User: The target is an OST-HTH/LOTUS domain-containing protein from Dysgonomonas, possibly just one domain of it: MGSGDTHETILQKESHIFDEAFDFFEKECVTFSELGFVLKKIYPQYKPRRYGCKTLGAIYEKLDKYEIIQPEKKGASYFVRKK

The starting design is a 94-residue minibinder: SSSARRRRIRRILRQIFREINRAEAEASAGEISPEEQREVILRLADRLARAFGFSEEVLRRMEREVRRAPDGEEANVLFDLAFQYLDQQEEAAQ

Predicted starting complex, target first:
Amino acid sequence: MGSGDTHETILQKESHIFDEAFDFFEKECVTFSELGFVLKKIYPQYKPRRYGCKTLGAIYEKLDKYEIIQPEKKGASYFVRKK
Amino acid sequence: SSSARRRRIRRILRQIFREINRAEAEASAGEISPEEQREVILRLADRLARAFGFSEEVLRRMEREVRRAPDGEEANVLFDLAFQYLDQQEEAAQ
């Protein structure tokens, strides 16, 4: 990975892995645990910090085509769906 | 090779997620009971553990927590635990 690349540039080049992870599930709403499992198993170099993010959720927030649903219930899993 | 390994992992995960989605659709349509859906998820926990090398202790915990999960939450519980154990494995390897 080049030291001159920005986090946004890296995300643009690699955004397909997040699309592929979402599409693995073939359903409208996917939790971050499901996405994280697929990403870690398929793309072992994947880490949120690679994209300037602390969490997987922050990555999906930067991708315009996805929305994050925050559950009202404490402790419930956040999930992602396409806008 | 790592390319062959990634293709195998992809195939296994697609099979598992397709079976989860089918069970959810069938339960929503009333074609299977919530108990039948739960049993599908329990069988997939075993398949996941065998495919990715989770210990018998981890598998038993997965099964216990899936049995305790509210109807319709079984897959979420399964992958929450699977994700936690992947993180633990990564920390131990570093």

Where do they meet?

Reply: The binder's first and fourth helices, helped by the second, cover a largely helical site. There the target's hydrophobic Phe24, Phe25, Phe37, Val38 and Ile42 lie among charged residues such as Glu26, Glu34, Lys40 and Lys41. All structures and binding changes here are computed predictions, not observations.

User: The first round puts aspartate in place of the binder's Arg14, which rests against the target's Phe24. Is binding better, worse or the same?

Reply: Predicted to be worse, with no reliable pose. Aspartate probably covers the ring poorly and brings negative charge near the target's Asp23 and Glu26. The starting design remains the template, the best so far.

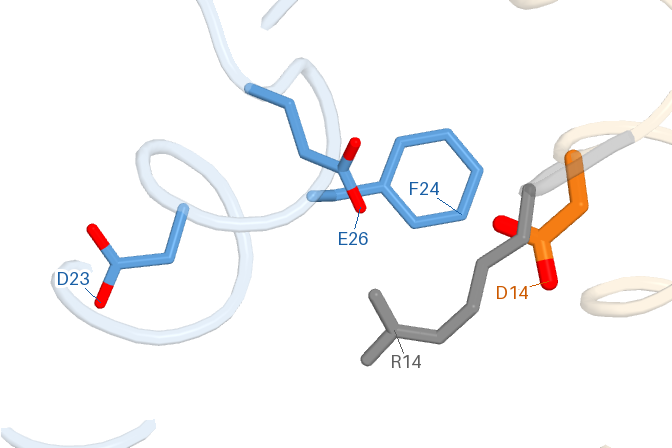
Aspartate (orange) in place of Arg14 (gray), with the target's Asp23, Phe24 and Glu26 in blue. Throughout, dashed lines are the polar contacts of just the one model drawn; the text goes by what most predictions agree on, which may be fewer bonds.

User: The binder's Asn76 grazes the target's Thr31 and Glu34. With glutamine there, does it keep, gain or lose binding?

Reply: It is expected to lose binding, so asparagine stays. The pose is uncertain, and such faint original contacts don't explain the loss.

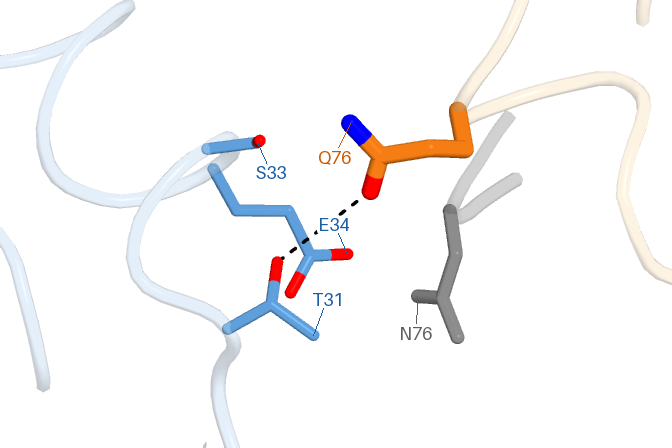
Glutamine in place of Asn76, with the target's Thr31, Ser33 and Glu34.

User: Leu86, in the fourth helix, touches the target's Phe37, Lys40 and Lys41. Does glutamine improve or worsen binding?

Reply: It improves predicted binding and joins the template. Gln86 keeps the same neighbours, and its polar tip may suit the lysines better. Elsewhere, the binder's Arg14 gains a salt bridge while Glu90 loses its own.

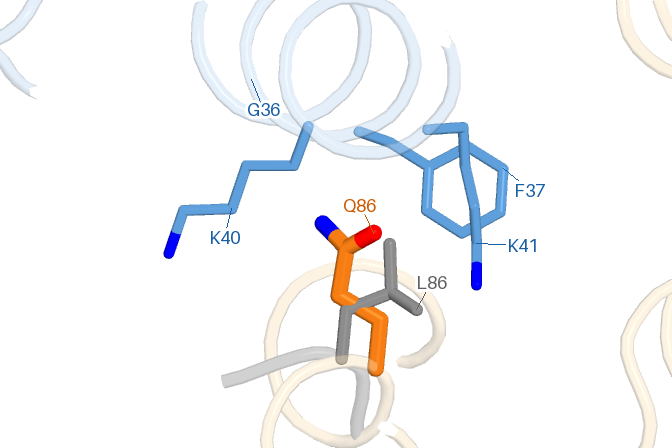
Glutamine in place of Leu86, with the target's Phe37, Lys40 and Lys41.

User: Phe79, in the same helix, lies against the target's Glu34 and Phe37. Is aspartate better, worse or the same?

Reply: Far worse in the prediction, with no dependable pose. It likely sacrifices aromatic packing and sets one acid beside another. Phe79 stays.

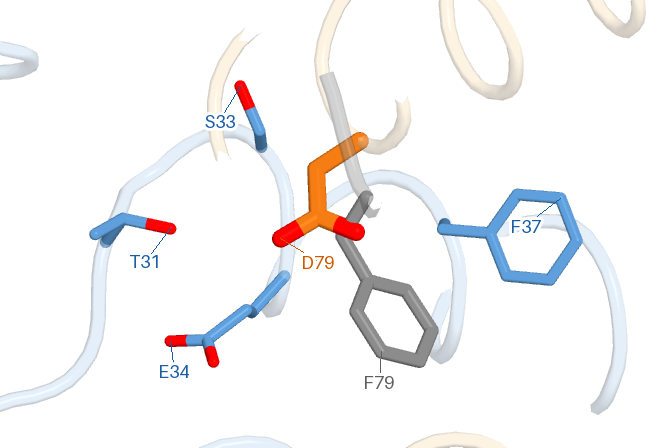
Aspartate in place of Phe79, with the target's Glu34 and Phe37.

User: Phe17, in the first helix, meets the target's Phe24, Phe25 and Val38. Does tyrosine keep, gain or lose binding?

Reply: It is expected to lose binding and is dropped. No trustworthy pose emerges, but the added hydroxyl may crowd this nonpolar spot.

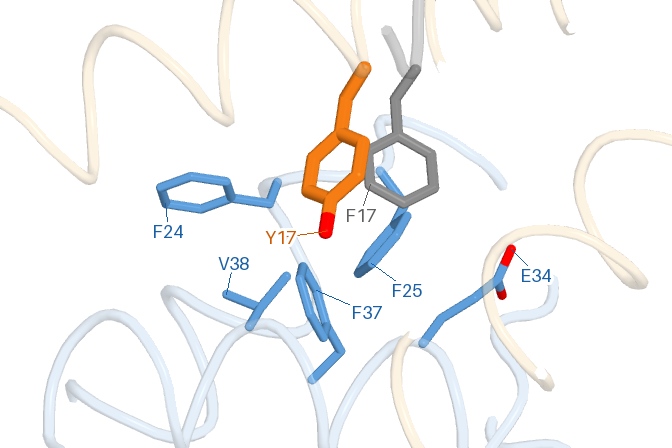
Tyrosine in place of Phe17, with the target's Phe24, Phe25 and Val38.

User: Does isoleucine in place of that same Phe17 improve or worsen binding?

Reply: It greatly improves predicted binding and enters the template. Ile17 touches the target's Phe24 and Phe25 but not Val38. The binder's Leu13 now reaches the target's Ile42, and Phe79 reaches Phe25, although Arg14 and Asp87 lose salt bridges. A smaller hydrophobic side chain may let its neighbours settle closer.

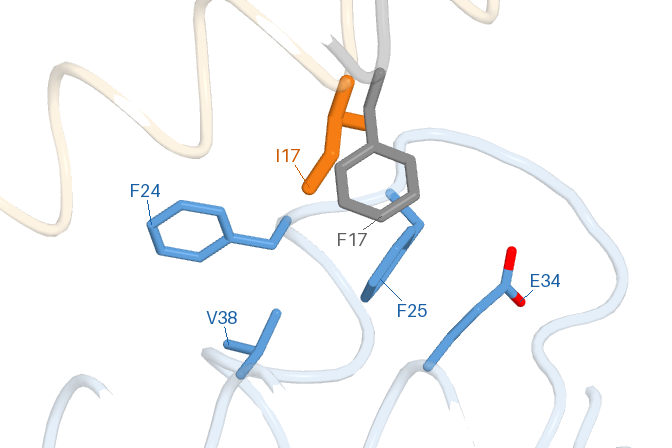
Isoleucine in place of Phe17, with the target's Phe24, Phe25 and Val38.

User: Phe79 now contacts the target's Phe25, Glu34 and Phe37. Is leucine better, worse or the same?

Reply: Predicted to be far worse, so the template stands. Leu79 misses the target's Phe25, and the binder's Phe54 and Gln86 lose Phe37, despite new contacts with Lys40. Hydrophobicity alone seems insufficient without a broad ring.

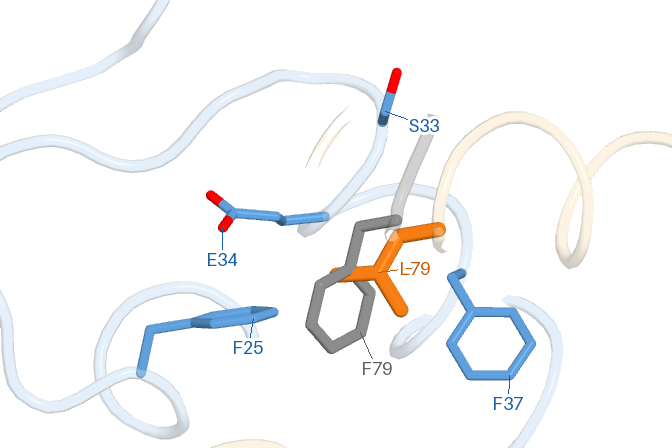
Leucine in place of Phe79, with the target's Phe25, Glu34 and Phe37.

User: Arg10, in the first helix, forms a salt bridge with the target's Glu20, hydrogen-bonds to Tyr43 and touches Phe24 and Ile42. Does lysine keep, gain or lose binding?

Reply: It is expected to keep it, and Arg10 stays. Lysine loses only the Tyr43 bond, while the binder's Arg6 picks up the target's Ile42 and Tyr43. A long, positive side chain appears sufficient.

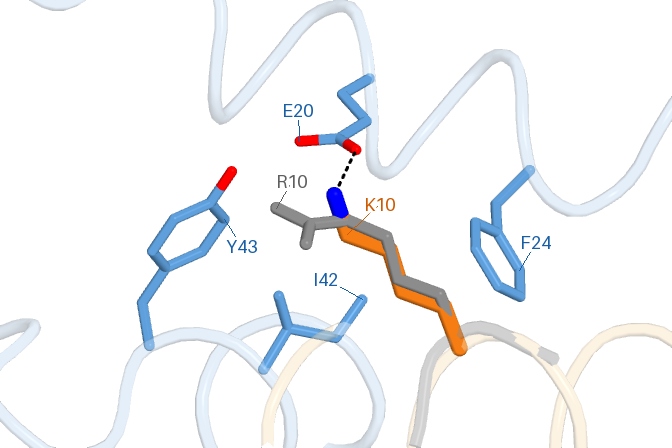
Lysine in place of Arg10, with the target's Glu20, Phe24, Ile42 and Tyr43.

User: Does asparagine in place of Arg10 improve or worsen binding?

Reply: It sharply worsens predicted binding and is discarded. Asn10 retains only the target's Phe24, and the binder's Leu13 loses Val38 and Ile42. The binder's Arg6 takes over Glu20 and Tyr43, but apparently cannot make up for the lost reach and charge.

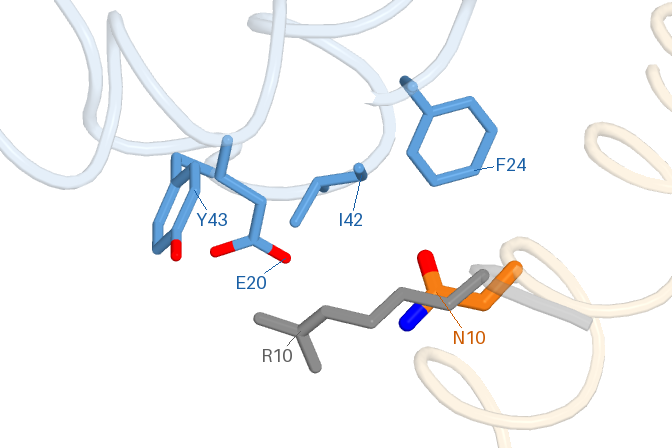
Asparagine in place of Arg10, with the target's Glu20, Phe24, Ile42 and Tyr43.

User: Is tryptophan in place of Phe79, against the target's Phe25, Glu34 and Phe37, better, worse or the same?

Reply: Predicted to be better, and this becomes the template. Trp79 has the same partners, but its larger ring system probably covers them more fully, consistent with smaller aspartate and leucine faring badly.

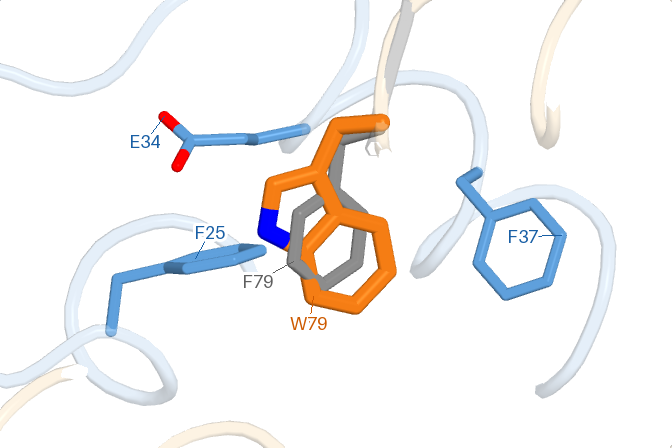
Tryptophan in place of Phe79, with the target's Phe25, Glu34 and Phe37.

User: Leu59, in the third helix, has no lasting contact with the target. Does arginine keep, gain or lose binding?

Reply: It is expected to keep it. Arginine doesn't engage the target either, which likely explains the tie. Leu59 stays.

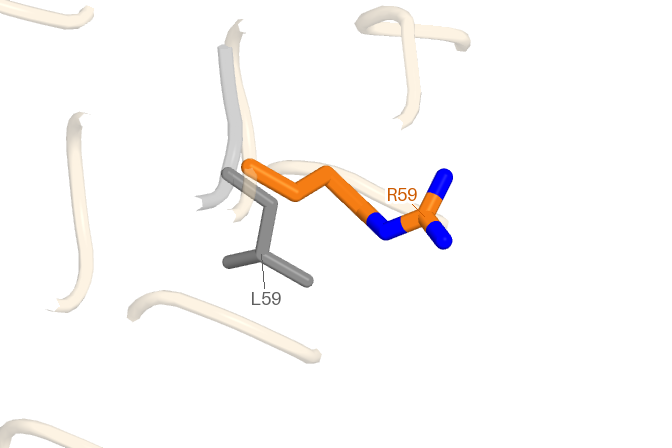
Arginine in place of Leu59, with no target residue close enough to show.

User: Ile9, in the first helix, leans on the target's Lys41. Does threonine improve or worsen binding?

Reply: Neither; the prediction looks neutral, and Ile9 stays. Threonine touches the target's Lys41 and also Ile42, so its similar branched shape may be enough.

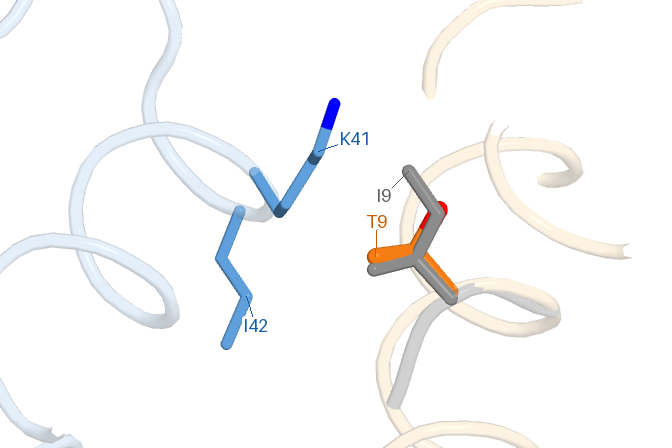
Threonine in place of Ile9, with the target's Lys41 and Ile42.

User: Gln89, in the fourth helix, makes no consistent target contact. Is glutamate better, worse or the same?

Reply: About the same in the prediction. The new charge finds no steady partner on the target, and the template is unchanged.

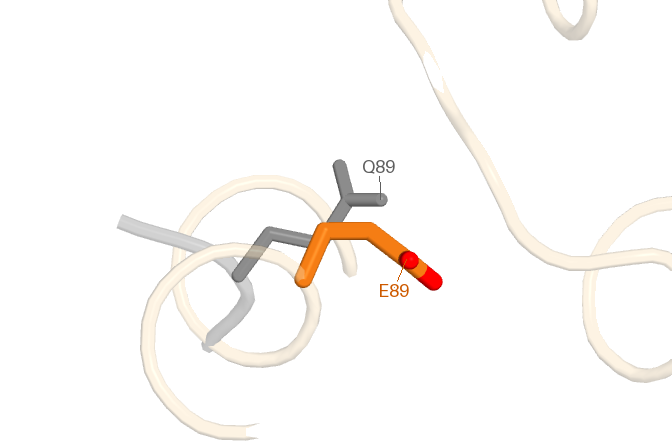
Glutamate in place of Gln89, with no target residue near enough to show.

User: With tyrosine in place of Arg10, which spans the target's Glu20, Phe24, Ile42 and Tyr43, does the binder keep, gain or lose binding?

Reply: It is expected to lose binding, so arginine stays. Tyrosine touches the target's Phe24 and Ile42 but forms neither polar link, and the binder's Arg5 and Leu13 shed contacts. Since lysine is tolerated, the missing positive charge is the likelier cause.

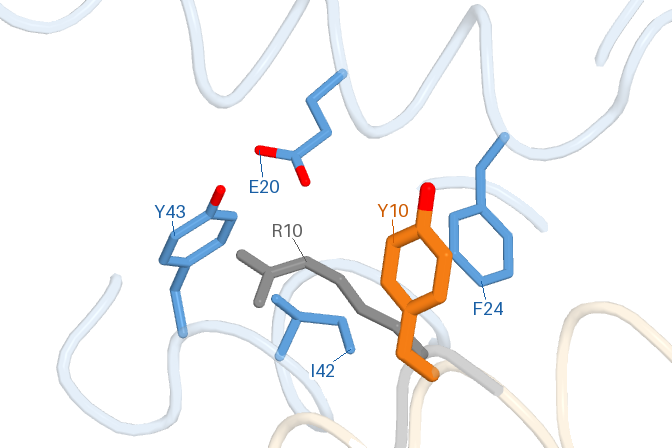
Tyrosine in place of Arg10, with the target's Glu20, Phe24, Ile42 and Tyr43.

User: Phe52, in the second helix, sits against the target's Phe37 and Lys41. Does glutamine improve or worsen binding?

Reply: It worsens predicted binding and is set aside. Gln52 keeps both partners and hydrogen-bonds to the target's Lys41, but the binder's Arg5 and Leu13 lose contacts. New polar links, here and elsewhere, probably cannot replace a ring against Phe37.

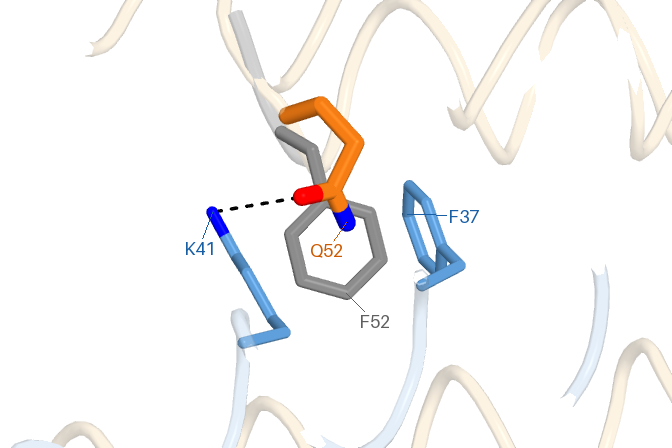
Glutamine in place of Phe52, with the target's Phe37 and Lys41.

User: The binder's Glu73, in the fourth helix, forms a salt bridge with the target's Lys73. Is arginine better, worse or the same?

Reply: Predicted to be about the same, and Glu73 stays. The bridge vanishes with nothing in its place, suggesting that it contributes little.

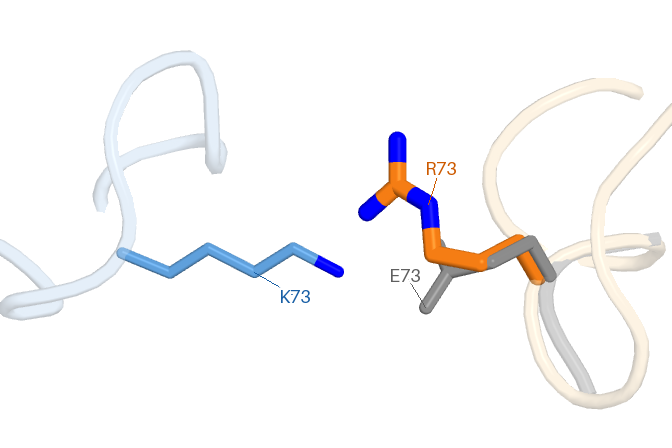
Arginine in place of the binder's Glu73, with the target's Lys73.

User: With leucine in place of Arg14, against the target's Phe24, does the binder keep, gain or lose binding?

Reply: It is expected to keep it, and the template holds. Leucine also touches that ring, so aspartate's loss probably reflects its acidity or poor packing more than a need for positive charge.

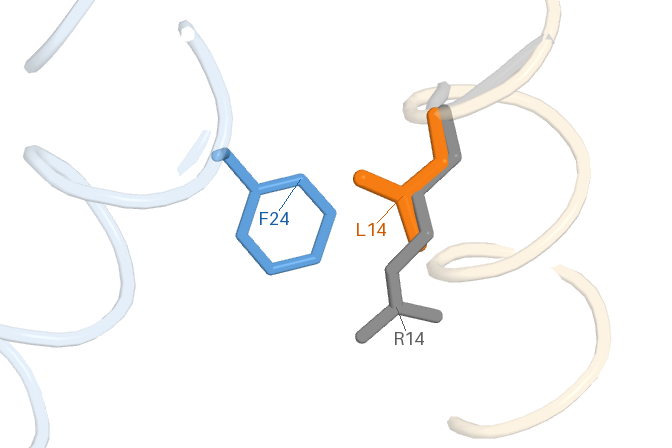
Leucine in place of Arg14, with the target's Phe24.

User: Which design is best overall?

Reply: The one carrying the Ile17, Trp79 and Gln86 replacements, with a confident modelled interface and far better predicted binding than the start: SSSARRRRIRRILRQIIREINRAEAEASAGEISPEEQREVILRLADRLARAFGFSEEVLRRMEREVRRAPDGEEANVLWDLAFQYQDQQEEAAQ

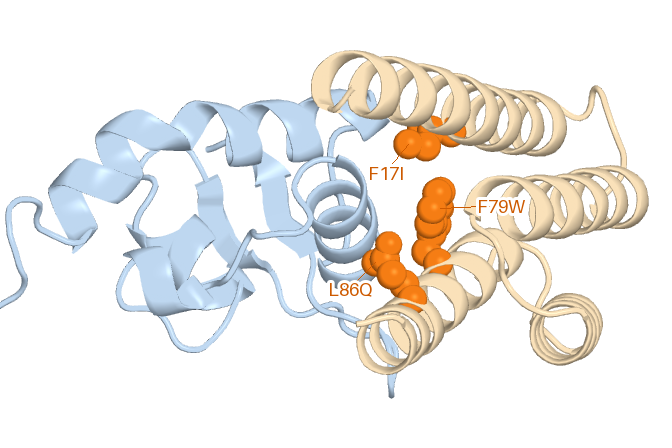
The final complex, with the target pale blue, the binder pale orange and the replaced side chains as orange spheres.

User: What does this target want from a binder?

Reply: The predictions favor close hydrophobic cover of the target's Phe24, Phe25 and Phe37. On the binder, that means a large aromatic at 79, preferably tryptophan, compact isoleucine at 17 and phenylalanine at 52. Leu13, Leu48, Phe54 and Phe83 also line the interface, though they are untested.

At the edges, they favor arginine or lysine at binder position 10, facing the target's Glu20, and glutamine at 86, beside its Lys40 and Lys41. Binder positions 9, 59, 73 and 89 tolerate the replacements tried, and 14 accepts leucine.

They argue against aspartate at 14 or 79, leucine at 79, tyrosine at 17, uncharged residues at 10, and glutamine at 52 or 76.